The binder covered a patch where two loops of the target lay beside a stretch of strand. One loop was rich in aspartate, the other ran from a tryptophan through a series of small residues, and the strands supplied arginine and glutamate side chains. The target was a DUF4388 domain-containing protein from Rhodobacterales, and the binder was an antibody Fv.

Target sequence: MPVDLFDDQTAGLESPPTRIFEITPDDGTDLPFVTRALNAATSGEVRITTLGGDTATLYVAAGAVIPIRASRVWATGTVASGLRGLL

Starting heavy chain (HC) and light chain (LC): VH: QVQLQQSGPRLVRPSQTLSLTCAISGDSVSNRYAFWSWIRQSPSRGLEWLGRTQLLSEWQNYYAVSVKSRITVNPDTSRNQFTLQLNSVTPEDTALYYCARSGDDSGAGTGFGYWGQGTLVTVSS VL: QSALTQPASVSGSPGQSITISCTGTSSDVGDLEAVSWYQQHPDKAPKVLLYDVSKRPSGVSSRFSGSKSGNTASLTISGLQAEDQADYHCSSPNKGSTAVFGGGTKLTVL

Predicted structure:
């Protein structure tokens, strides 16, 4: 395990992510974690519900990191693939 | 306008494979915003969603738990259609079978905005 | 049992309003944020009336409206007409990228 020079710091919402999970878009189930950001392998629309309760479609460019607190990623309306949630 | 036209045999013997085809006009089976489903209806079970195929980076298939071991839904891009195969059928698989499209707001969001005409399939010896 | 419960039948008189309920019976159905409703006349394919709880597709009468509260979605038909006599089905996305239908409700117009 490499030495972590910042292991005595409390992470905030602006901190670099330390966790990542794969997202399978699903119309019937929330994400296992509310994200701090999204990333995608291919460009396209991603339909999400945010922690604040908004459901809308956003565009994610391939490889971009979009800071957003997502609670669900919908299969309907999502055409970007290789989606990741960052924590 | 999107239209779904079904075809396939109406009588199938027990233990055989039920195969149905849904031809698509006014849309492409490769439409990344569309989901292509099979749904059946019987007096004892009402409407029952069976499964779907959809194209993302590659074809993805999702199936109802009740039929997951026996079902396959296949796209056919060259003929612009998708098929249902249900293996090892029994008389309990006797039903009116529909194909349906969901996805994007031109259809009905997560709902099924376009339906085929229905095919009554009887499973009997 | 279906994961969505509907009354088996409802009735109403011409010009009245009626409401058909659709209740989620398991956590696998989730929060009913994407319920859709279908009208089915005898020997016809179902026709979508509402999606995403309350949205109407183009060409569907404003007499059909939808709402939800908790784990129960509702279809309301106002100004009931003879041609509204049909079966009505609700549907929702389900856990694991699947879908479920309610058992259906027969509406009789008296």
């Amino acid at each position: 395990m490499p030495v972590d020079l910042f292991d005595d710091q409390t992470a905030g919402l602006e901190s670099p992510p330390t966790r990542i999970f794969e997202i399978t878009p699903d119309d019937g189930t929330d994400l296992p974690f509310v994200t701090r950001a999204l990333n995608a392998a291919t460009s396209g629309e991603v339909r999400i519900t945010t922690l604040g309760g908004d459901t809308a479609t956003l565009y994610v460019a391939a490889g971009a990191v979009i800071p957003i607190r997502a609670s669900r990623v919908w299969a309907t309306g999502t055409v970007a693939s290789g989606l990741r949630g960052l924590l | 306008q999107v239209q779904l036209q079904q075809s396939g045999p109406r009588l199938v013997r027990p233990s055989q494979t039920l195969s149905l085809t849904c031809a698509i006009s006014g849309d492409s089976v490769s439409n990344r915003y569309a989901f292509w489903s099979w749904i059946r209806q019987s007096p004892s079970r009402g409407l029952e969603w069976l499964g779907r195929t959809q194209l993302l980076s590659e074809w993805q298939n999702y199936y109802a738990v009740s039929v997951k071991s026996r079902i396959t839904v296949n796209p056919d891009t060259s003929r612009n259609q998708f098929t249902l195969q249900l293996n090892s059928v029994t008389p309990e698989d006797t039903a009116l079978y529909y194909c349906a499209r969901s996805g994007d707001d031109s259809g009905a969001g997560t709902g099924f905005g376009y339906w085929g005409q229905g095919t009554l399939v009887t499973v009997s010896s | 049992q279906s994961a969505l419960t509907q009354p088996a039948s409802v009735s109403g008189s011409p010009g009245q309003s009626i409401t058909i309920s659709c209740t989620g019976t398991s956590s696998d159905v989730g929060d009913l944020e994407a319920v859709s409703w279908y009208q089915q006349h005898p020997d016809k394919a179902p026709k979508v009336l509402l999606y995403d709880v309350s949205k109407r597709p183009s060409g569907v009468s404003s007499r059909f409206s939808g709402s939800k509260s908790g784990n129960t979605a509702s279809l309301t038909i106002s100004g009931l007409q003879a041609e509204d006599q049909a079966d009505y089905h609700c549907s929702s996305p389900n856990k694991g990228s699947t879908a479920v239908f309610g058992g259906g409700t027969k509406l009789t117009v008296l």

All structures were predicted, and effects on binding were computed from them rather than measured. Numbering is sequential along each chain, and residues without an HC or LC label belong to the target. Each candidate was made from the parent, the best design at that point, and compared with it.

At the start, HC Tyr33, HC Phe35, HC Leu56, HC Thr110 and LC Ala34 lined the loop from Trp74 to Ser81. CDR-L3 met Asp26 and Asp27, while LC Asp31 and LC Asp52 paired with Arg72 and Arg47, respectively.

## Candidate 1: HC Phe35

With HC p.Phe35Trp, binding was predicted to be far poorer. In CDR-H1, the phenylalanine had rested against Ala75 and Thr76. The mutant could not be placed reliably on the target, so its contacts were unknown, but the larger indole may not have fitted against this loop.

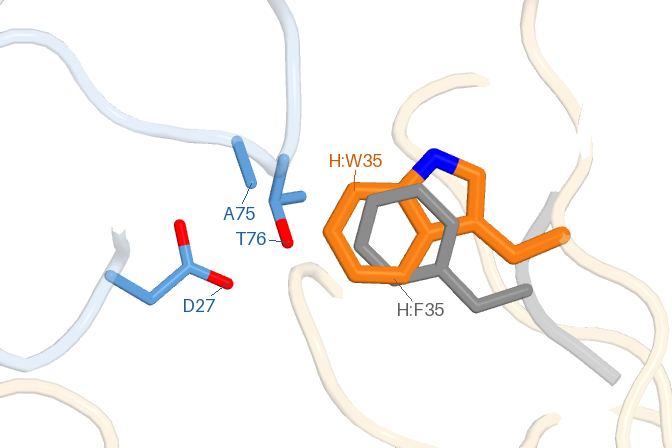
HC p.Phe35Trp, with the old side chain in gray, the new one in orange and target Asp27, Ala75 and Thr76 in blue. The close-ups each come from a single predicted structure, whose polar contacts are dashed; the description keeps to bonds found in a majority of the models.

## Candidate 2: LC Asp31

LC p.Asp31Asn ranked alongside the parent in predicted binding. The neutral amide gave up the CDR-L1 salt bridge to Arg72 without finding another partner, and HC Thr110 came off Asp27. Apparently neither contact contributed much.

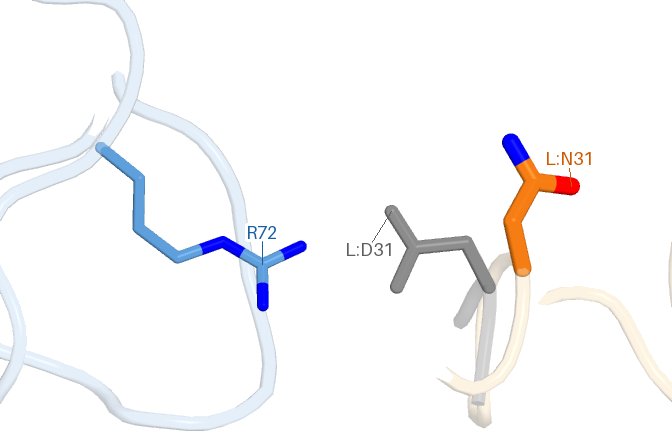
LC p.Asp31Asn beside target Arg72.

## Candidate 3: LC Ala99

Modelled binding of the LC p.Ala99His variant was essentially unchanged. Neither side chain at this CDR-L3 position engaged the target consistently. Elsewhere, HC Arg32 settled against Val79 and LC Lys55 approached the similarly charged Arg47, with no evident net effect.

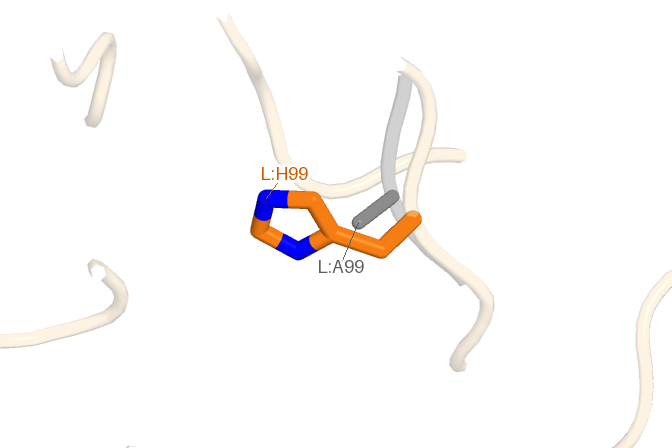
LC p.Ala99His, with no target residue near enough to be drawn.

## Candidate 4: HC Arg32

After HC p.Arg32Trp, predicted binding deteriorated sharply. The CDR-H1 arginine had only grazed Val79, yet the mutant gave no trustworthy model of the complex. So marginal a contact did not explain so large a loss.

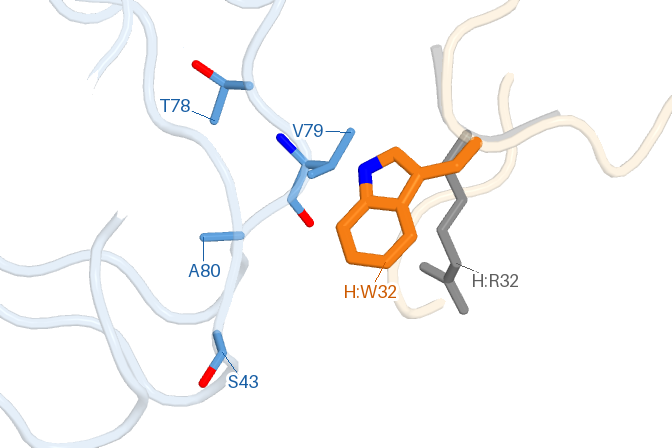
HC p.Arg32Trp laid onto the parent's pose, with target Ser43, Thr78, Val79 and Ala80.

## Candidate 5: LC Gly30

With LC p.Gly30Ser in place, computed binding was stronger, and this candidate became the parent. The glycine had brushed Gly28, whereas the serine made no lasting target contact. Serine allows fewer backbone conformations and might have steadied CDR-L1, but the contacts themselves offered no explanation.

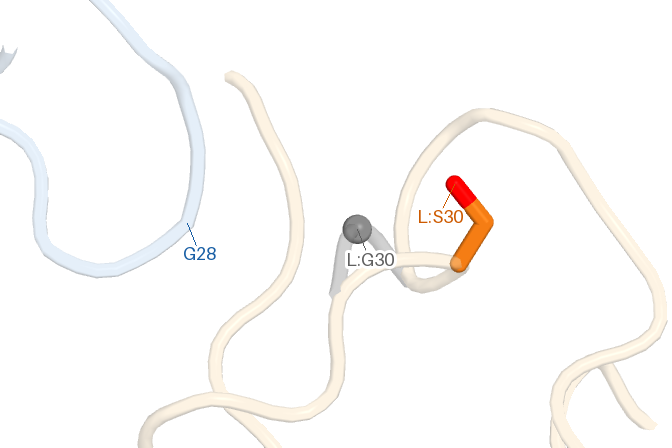
LC p.Gly30Ser near target Gly28.

## Candidate 6: HC Gln54

Once HC p.Gln54Arg was made, binding was expected to be better, and the mutation was carried forward. The CDR-H2 glutamine had no regular partner on the target, but the arginine hydrogen-bonded to the backbone of Thr78. HC Asp104 also gained packing against Gly77. Arginine is long and its guanidinium suits backbone carbonyls, so the benefit plausibly came from reaching the loop's main chain.

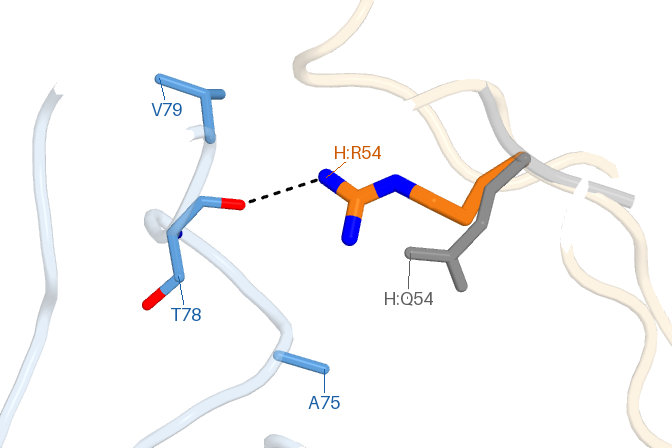
HC p.Gln54Arg with target Ala75, Thr78 and Val79.

## Candidate 7: LC Ser97

LC p.Ser97Asp was predicted to rank level with the parent and was not kept. This CDR-L3 residue retained its backbone hydrogen bond to Asp26, now packed against that residue too, and bonded to the backbone of Asp27. Meanwhile LC Ser30 met Gly28, and HC Asp104 left Thr76. The new carboxylate sat close to those of Asp26 and Asp27, so repulsion may have cancelled what the added contacts offered.

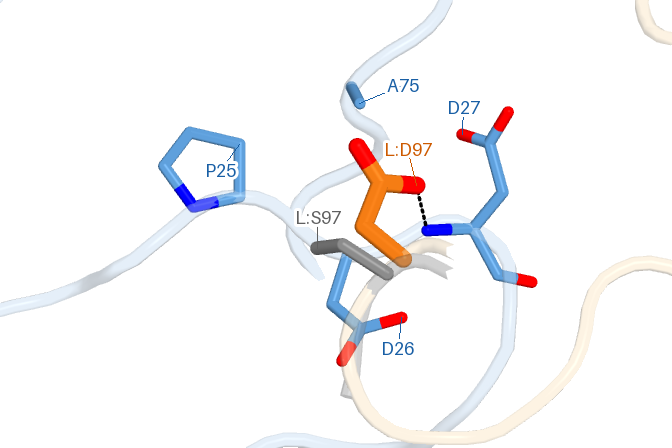
LC p.Ser97Asp with target Pro25, Asp26, Asp27 and Ala75.

## Candidate 8: LC Asp52

The LC p.Asp52Tyr variant was impaired in modelled binding. Its CDR-L2 salt bridge to Arg47 gave way to a hydrogen bond and packing from the tyrosine. HC Asp104 took up a salt bridge with Arg47, but this evidently did not compensate. The arginine seemed better served by a carboxylate at the original position.

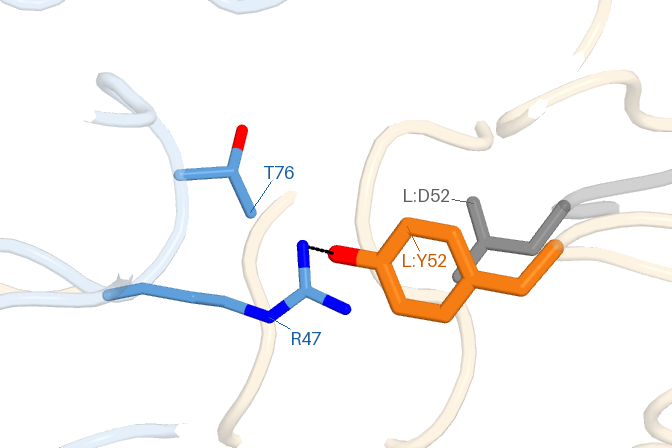
LC p.Asp52Tyr beside target Arg47 and Thr76.

## Candidate 9: LC Ala34

Predicted binding fell steeply after LC p.Ala34Met. Both side chains at this CDR-L1 position lay against Trp74, but with methionine there, HC Thr110 lost its own contact with the indole. HC Asp104 again paired with Arg47. The likeliest reading was that the space suited a methyl group, and that a longer chain disturbed the fit of HC and LC around Trp74.

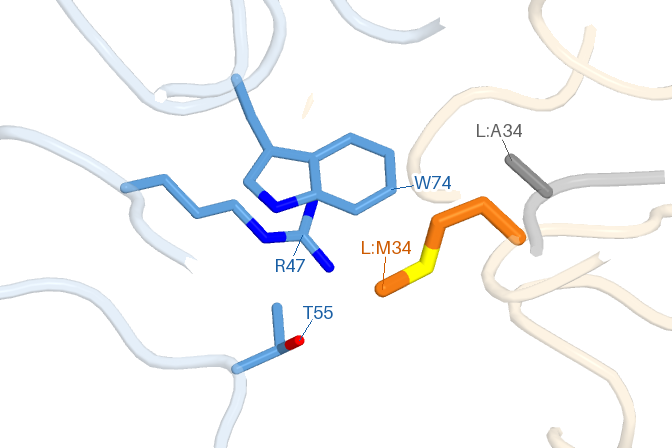
LC p.Ala34Met with target Arg47, Thr55 and Trp74.

## Candidate 10: LC Ser97

With LC p.Ser97Asn in place, binding was computed to be stronger, making this the new parent. The asparagine kept the backbone hydrogen bond to Asp26, packed against that residue and added a hydrogen bond to the backbone of Pro25. Asparagine is close to aspartate in size, but neutral and able to donate hydrogen bonds, which probably made it the better match for an acidic loop.

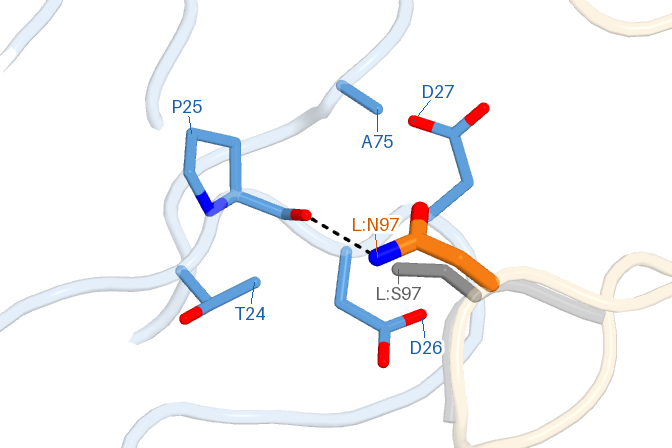
LC p.Ser97Asn with target Thr24, Pro25, Asp26 and Asp27.

## Candidate 11: LC Asn97

LC p.Asn97Lys ranked below the parent in predicted binding. The lysine formed a salt bridge with Asp26 and lay along it and Thr24, but the hydrogen bonds to Pro25 and Asp26 disappeared. LC Gly96 also lost its backbone bond to Asp26, and LC Lys95 left Thr29. Complementary charge apparently could not replace the close main-chain fit of CDR-L3.

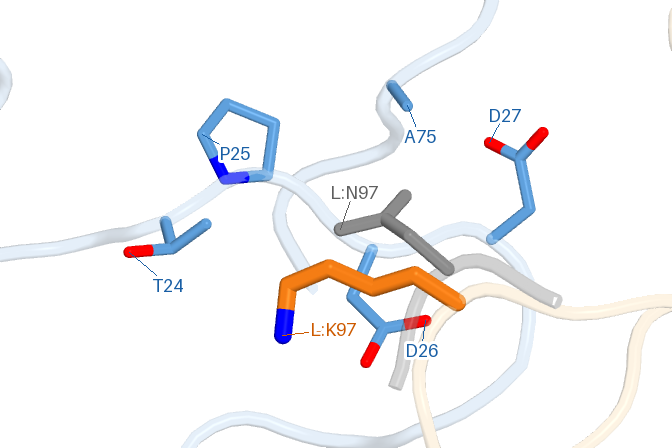
LC p.Asn97Lys with target Thr24, Pro25, Asp26 and Asp27.

## Candidate 12: HC Tyr33

In modelled binding, the HC p.Tyr33His variant was much like the parent. The histidine preserved the CDR-H1 packing against Val79 but dropped the tyrosine's hydrogen bond to Glu45. That suggested the bond was dispensable, at least while a ring still covered the valine.

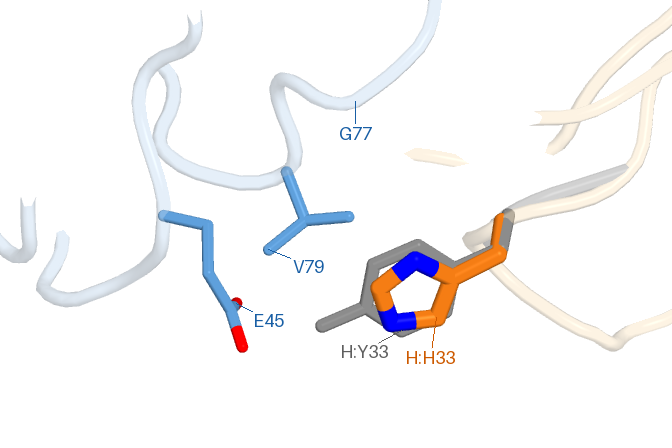
HC p.Tyr33His with target Glu45, Gly77 and Val79.

## Candidate 13: HC Gly109

Predicted binding remained comparable after HC p.Gly109Ser. The CDR-H3 glycine had just skimmed Thr76, whereas the serine hydrogen-bonded to Arg47. Such a bond replaces bonds to water, which may be why it brought no clear gain.

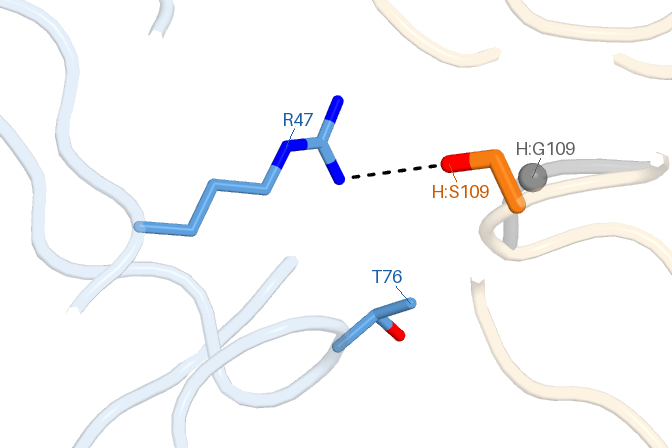
HC p.Gly109Ser beside target Arg47 and Thr76.

## Candidate 14: LC Asn97

With LC p.Asn97Phe in place, computed binding was weaker than the parent's. The ring leaned on Thr24 and Asp26, but the hydrogen bonds to Pro25 and Asp26 were gone, and HC Thr110 drew away from Asp27. As with lysine, a larger side chain seemed a poor exchange for the compact amide.

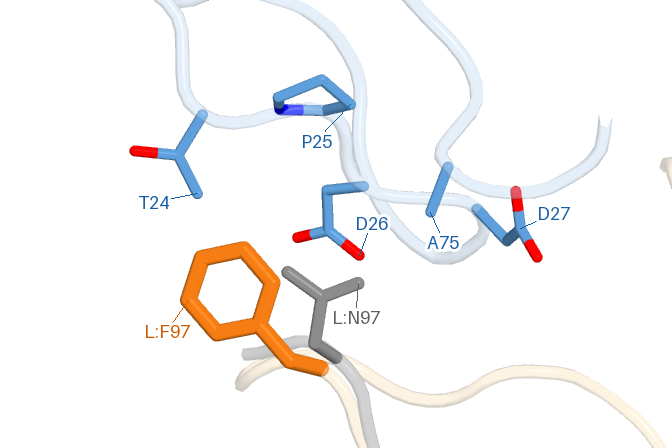
LC p.Asn97Phe with target Thr24, Pro25, Asp26 and Asp27.

## Candidate 15: LC Asp31

When LC p.Asp31Gln was made, binding was expected to be comparable. The aspartate had bridged to Arg72 while lying near the like charge of Asp30, and the glutamine engaged neither. Losing an attraction and a repulsion together may have evened out, though the earlier asparagine result also fitted a salt bridge of little value.

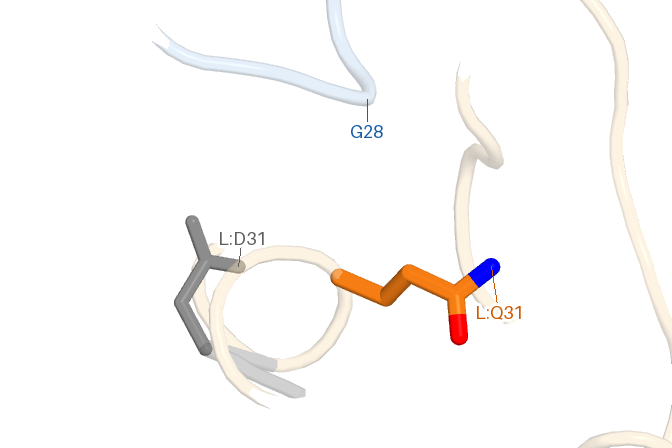
LC p.Asp31Gln with the parent laid onto the new pose, near target Gly28.

## Candidate 16: HC Thr110

HC p.Thr110Pro was predicted to rank alongside the parent. The CDR-H3 threonine had touched Asp27, Trp74 and Thr76, while proline kept only Thr76. Since the Trp74 contact could go without clear cost here, its loss alone was unlikely to explain the result of LC p.Ala34Met.

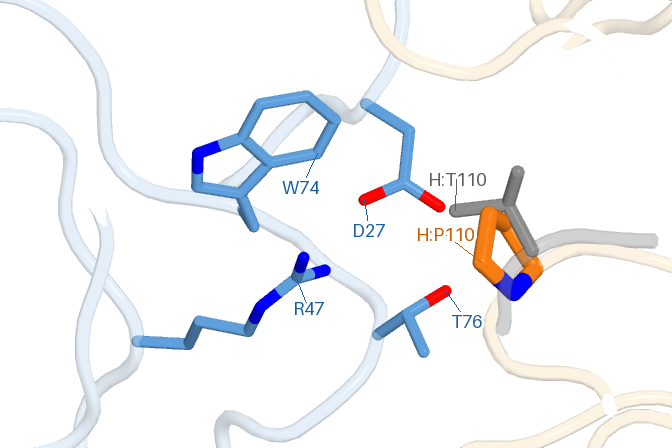
HC p.Thr110Pro with target Asp27, Arg47, Trp74 and Thr76.

## Candidate 17: LC Asn94

The LC p.Asn94Ala variant was effectively unchanged in computed binding. Both side chains at this CDR-L3 position made only glancing contact with Asp26 and Gly28. LC Lys95 slipped off Thr29, suggesting that this packing, like the deleted amide, mattered little.

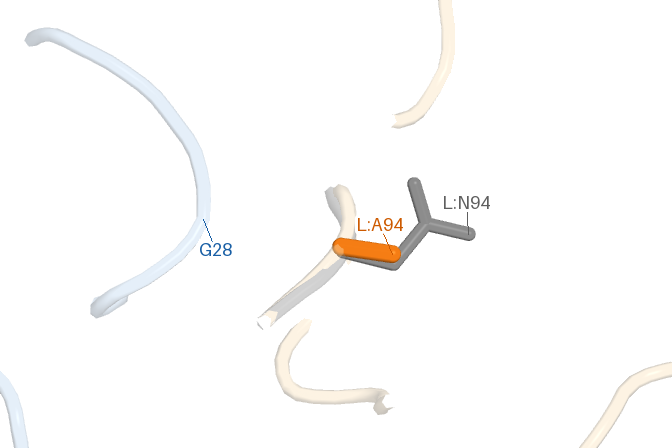
LC p.Asn94Ala near target Gly28.

## Candidate 18: HC Phe35

Modelled binding deteriorated after HC p.Phe35Ile. Where the ring had covered Ala75 and Thr76, isoleucine scarcely reached Thr76. New packing of HC Tyr33 against Glu45 and a hydrogen bond from HC Arg54 to the Ala75 backbone did not make up the difference. Together with the tryptophan result, this pointed to a site matched to the size and shape of a phenyl ring.

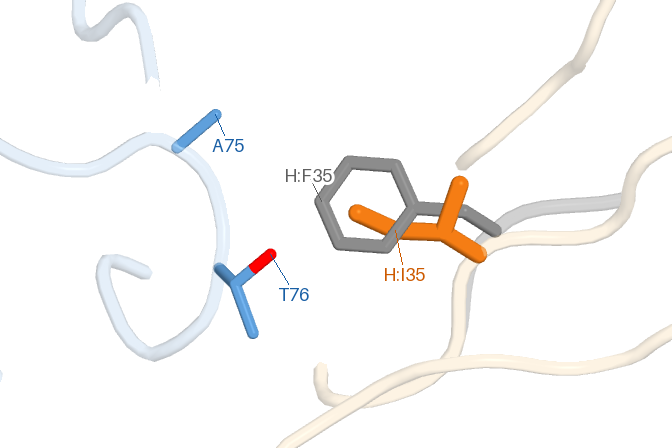
HC p.Phe35Ile beside target Ala75 and Thr76.

## The final design and what the target favored

The best design was candidate 10, carrying LC p.Gly30Ser, HC p.Gln54Arg and LC p.Ser97Asn. Its predicted binding ranked far above that of the start, and its interface was modelled with confidence.

Final sequence: VH: QVQLQQSGPRLVRPSQTLSLTCAISGDSVSNRYAFWSWIRQSPSRGLEWLGRTRLLSEWQNYYAVSVKSRITVNPDTSRNQFTLQLNSVTPEDTALYYCARSGDDSGAGTGFGYWGQGTLVTVSS VL: QSALTQPASVSGSPGQSITISCTGTSSDVSDLEAVSWYQQHPDKAPKVLLYDVSKRPSGVSSRFSGSKSGNTASLTISGLQAEDQADYHCSSPNKGNTAVFGGGTKLTVL

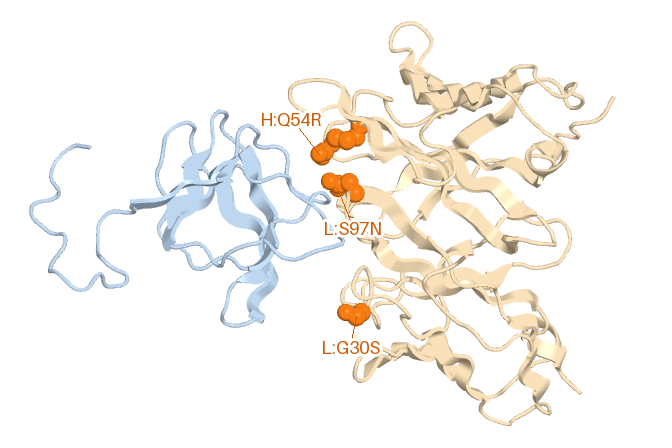
The whole final complex, with the target in pale blue, the binder in pale orange and the side chains that differ from the start as orange spheres.

Along the loop from Trp74 to Ser81, the predictions favored a close steric fit: phenylalanine at HC 35 over Ala75 and Thr76, a small residue at LC 34 against Trp74, and arginine at HC 54 to reach the Thr78 backbone. At the acidic loop they preferred a compact, neutral hydrogen-bond donor, asparagine, at LC 97. They also favored a carboxylate at LC 52 facing Arg47 and, for less clear reasons, serine at LC 30.

The models were indifferent to the substitutions tried at HC 33, 109 and 110 and at LC 31, 94 and 99, including those that removed the Arg72 salt bridge. They argued most strongly against tryptophan at HC 32 or 35 and methionine at LC 34. They also disfavored isoleucine at HC 35, tyrosine at LC 52, and large side chains at LC 97 that sacrificed backbone hydrogen bonds, even in return for a salt bridge.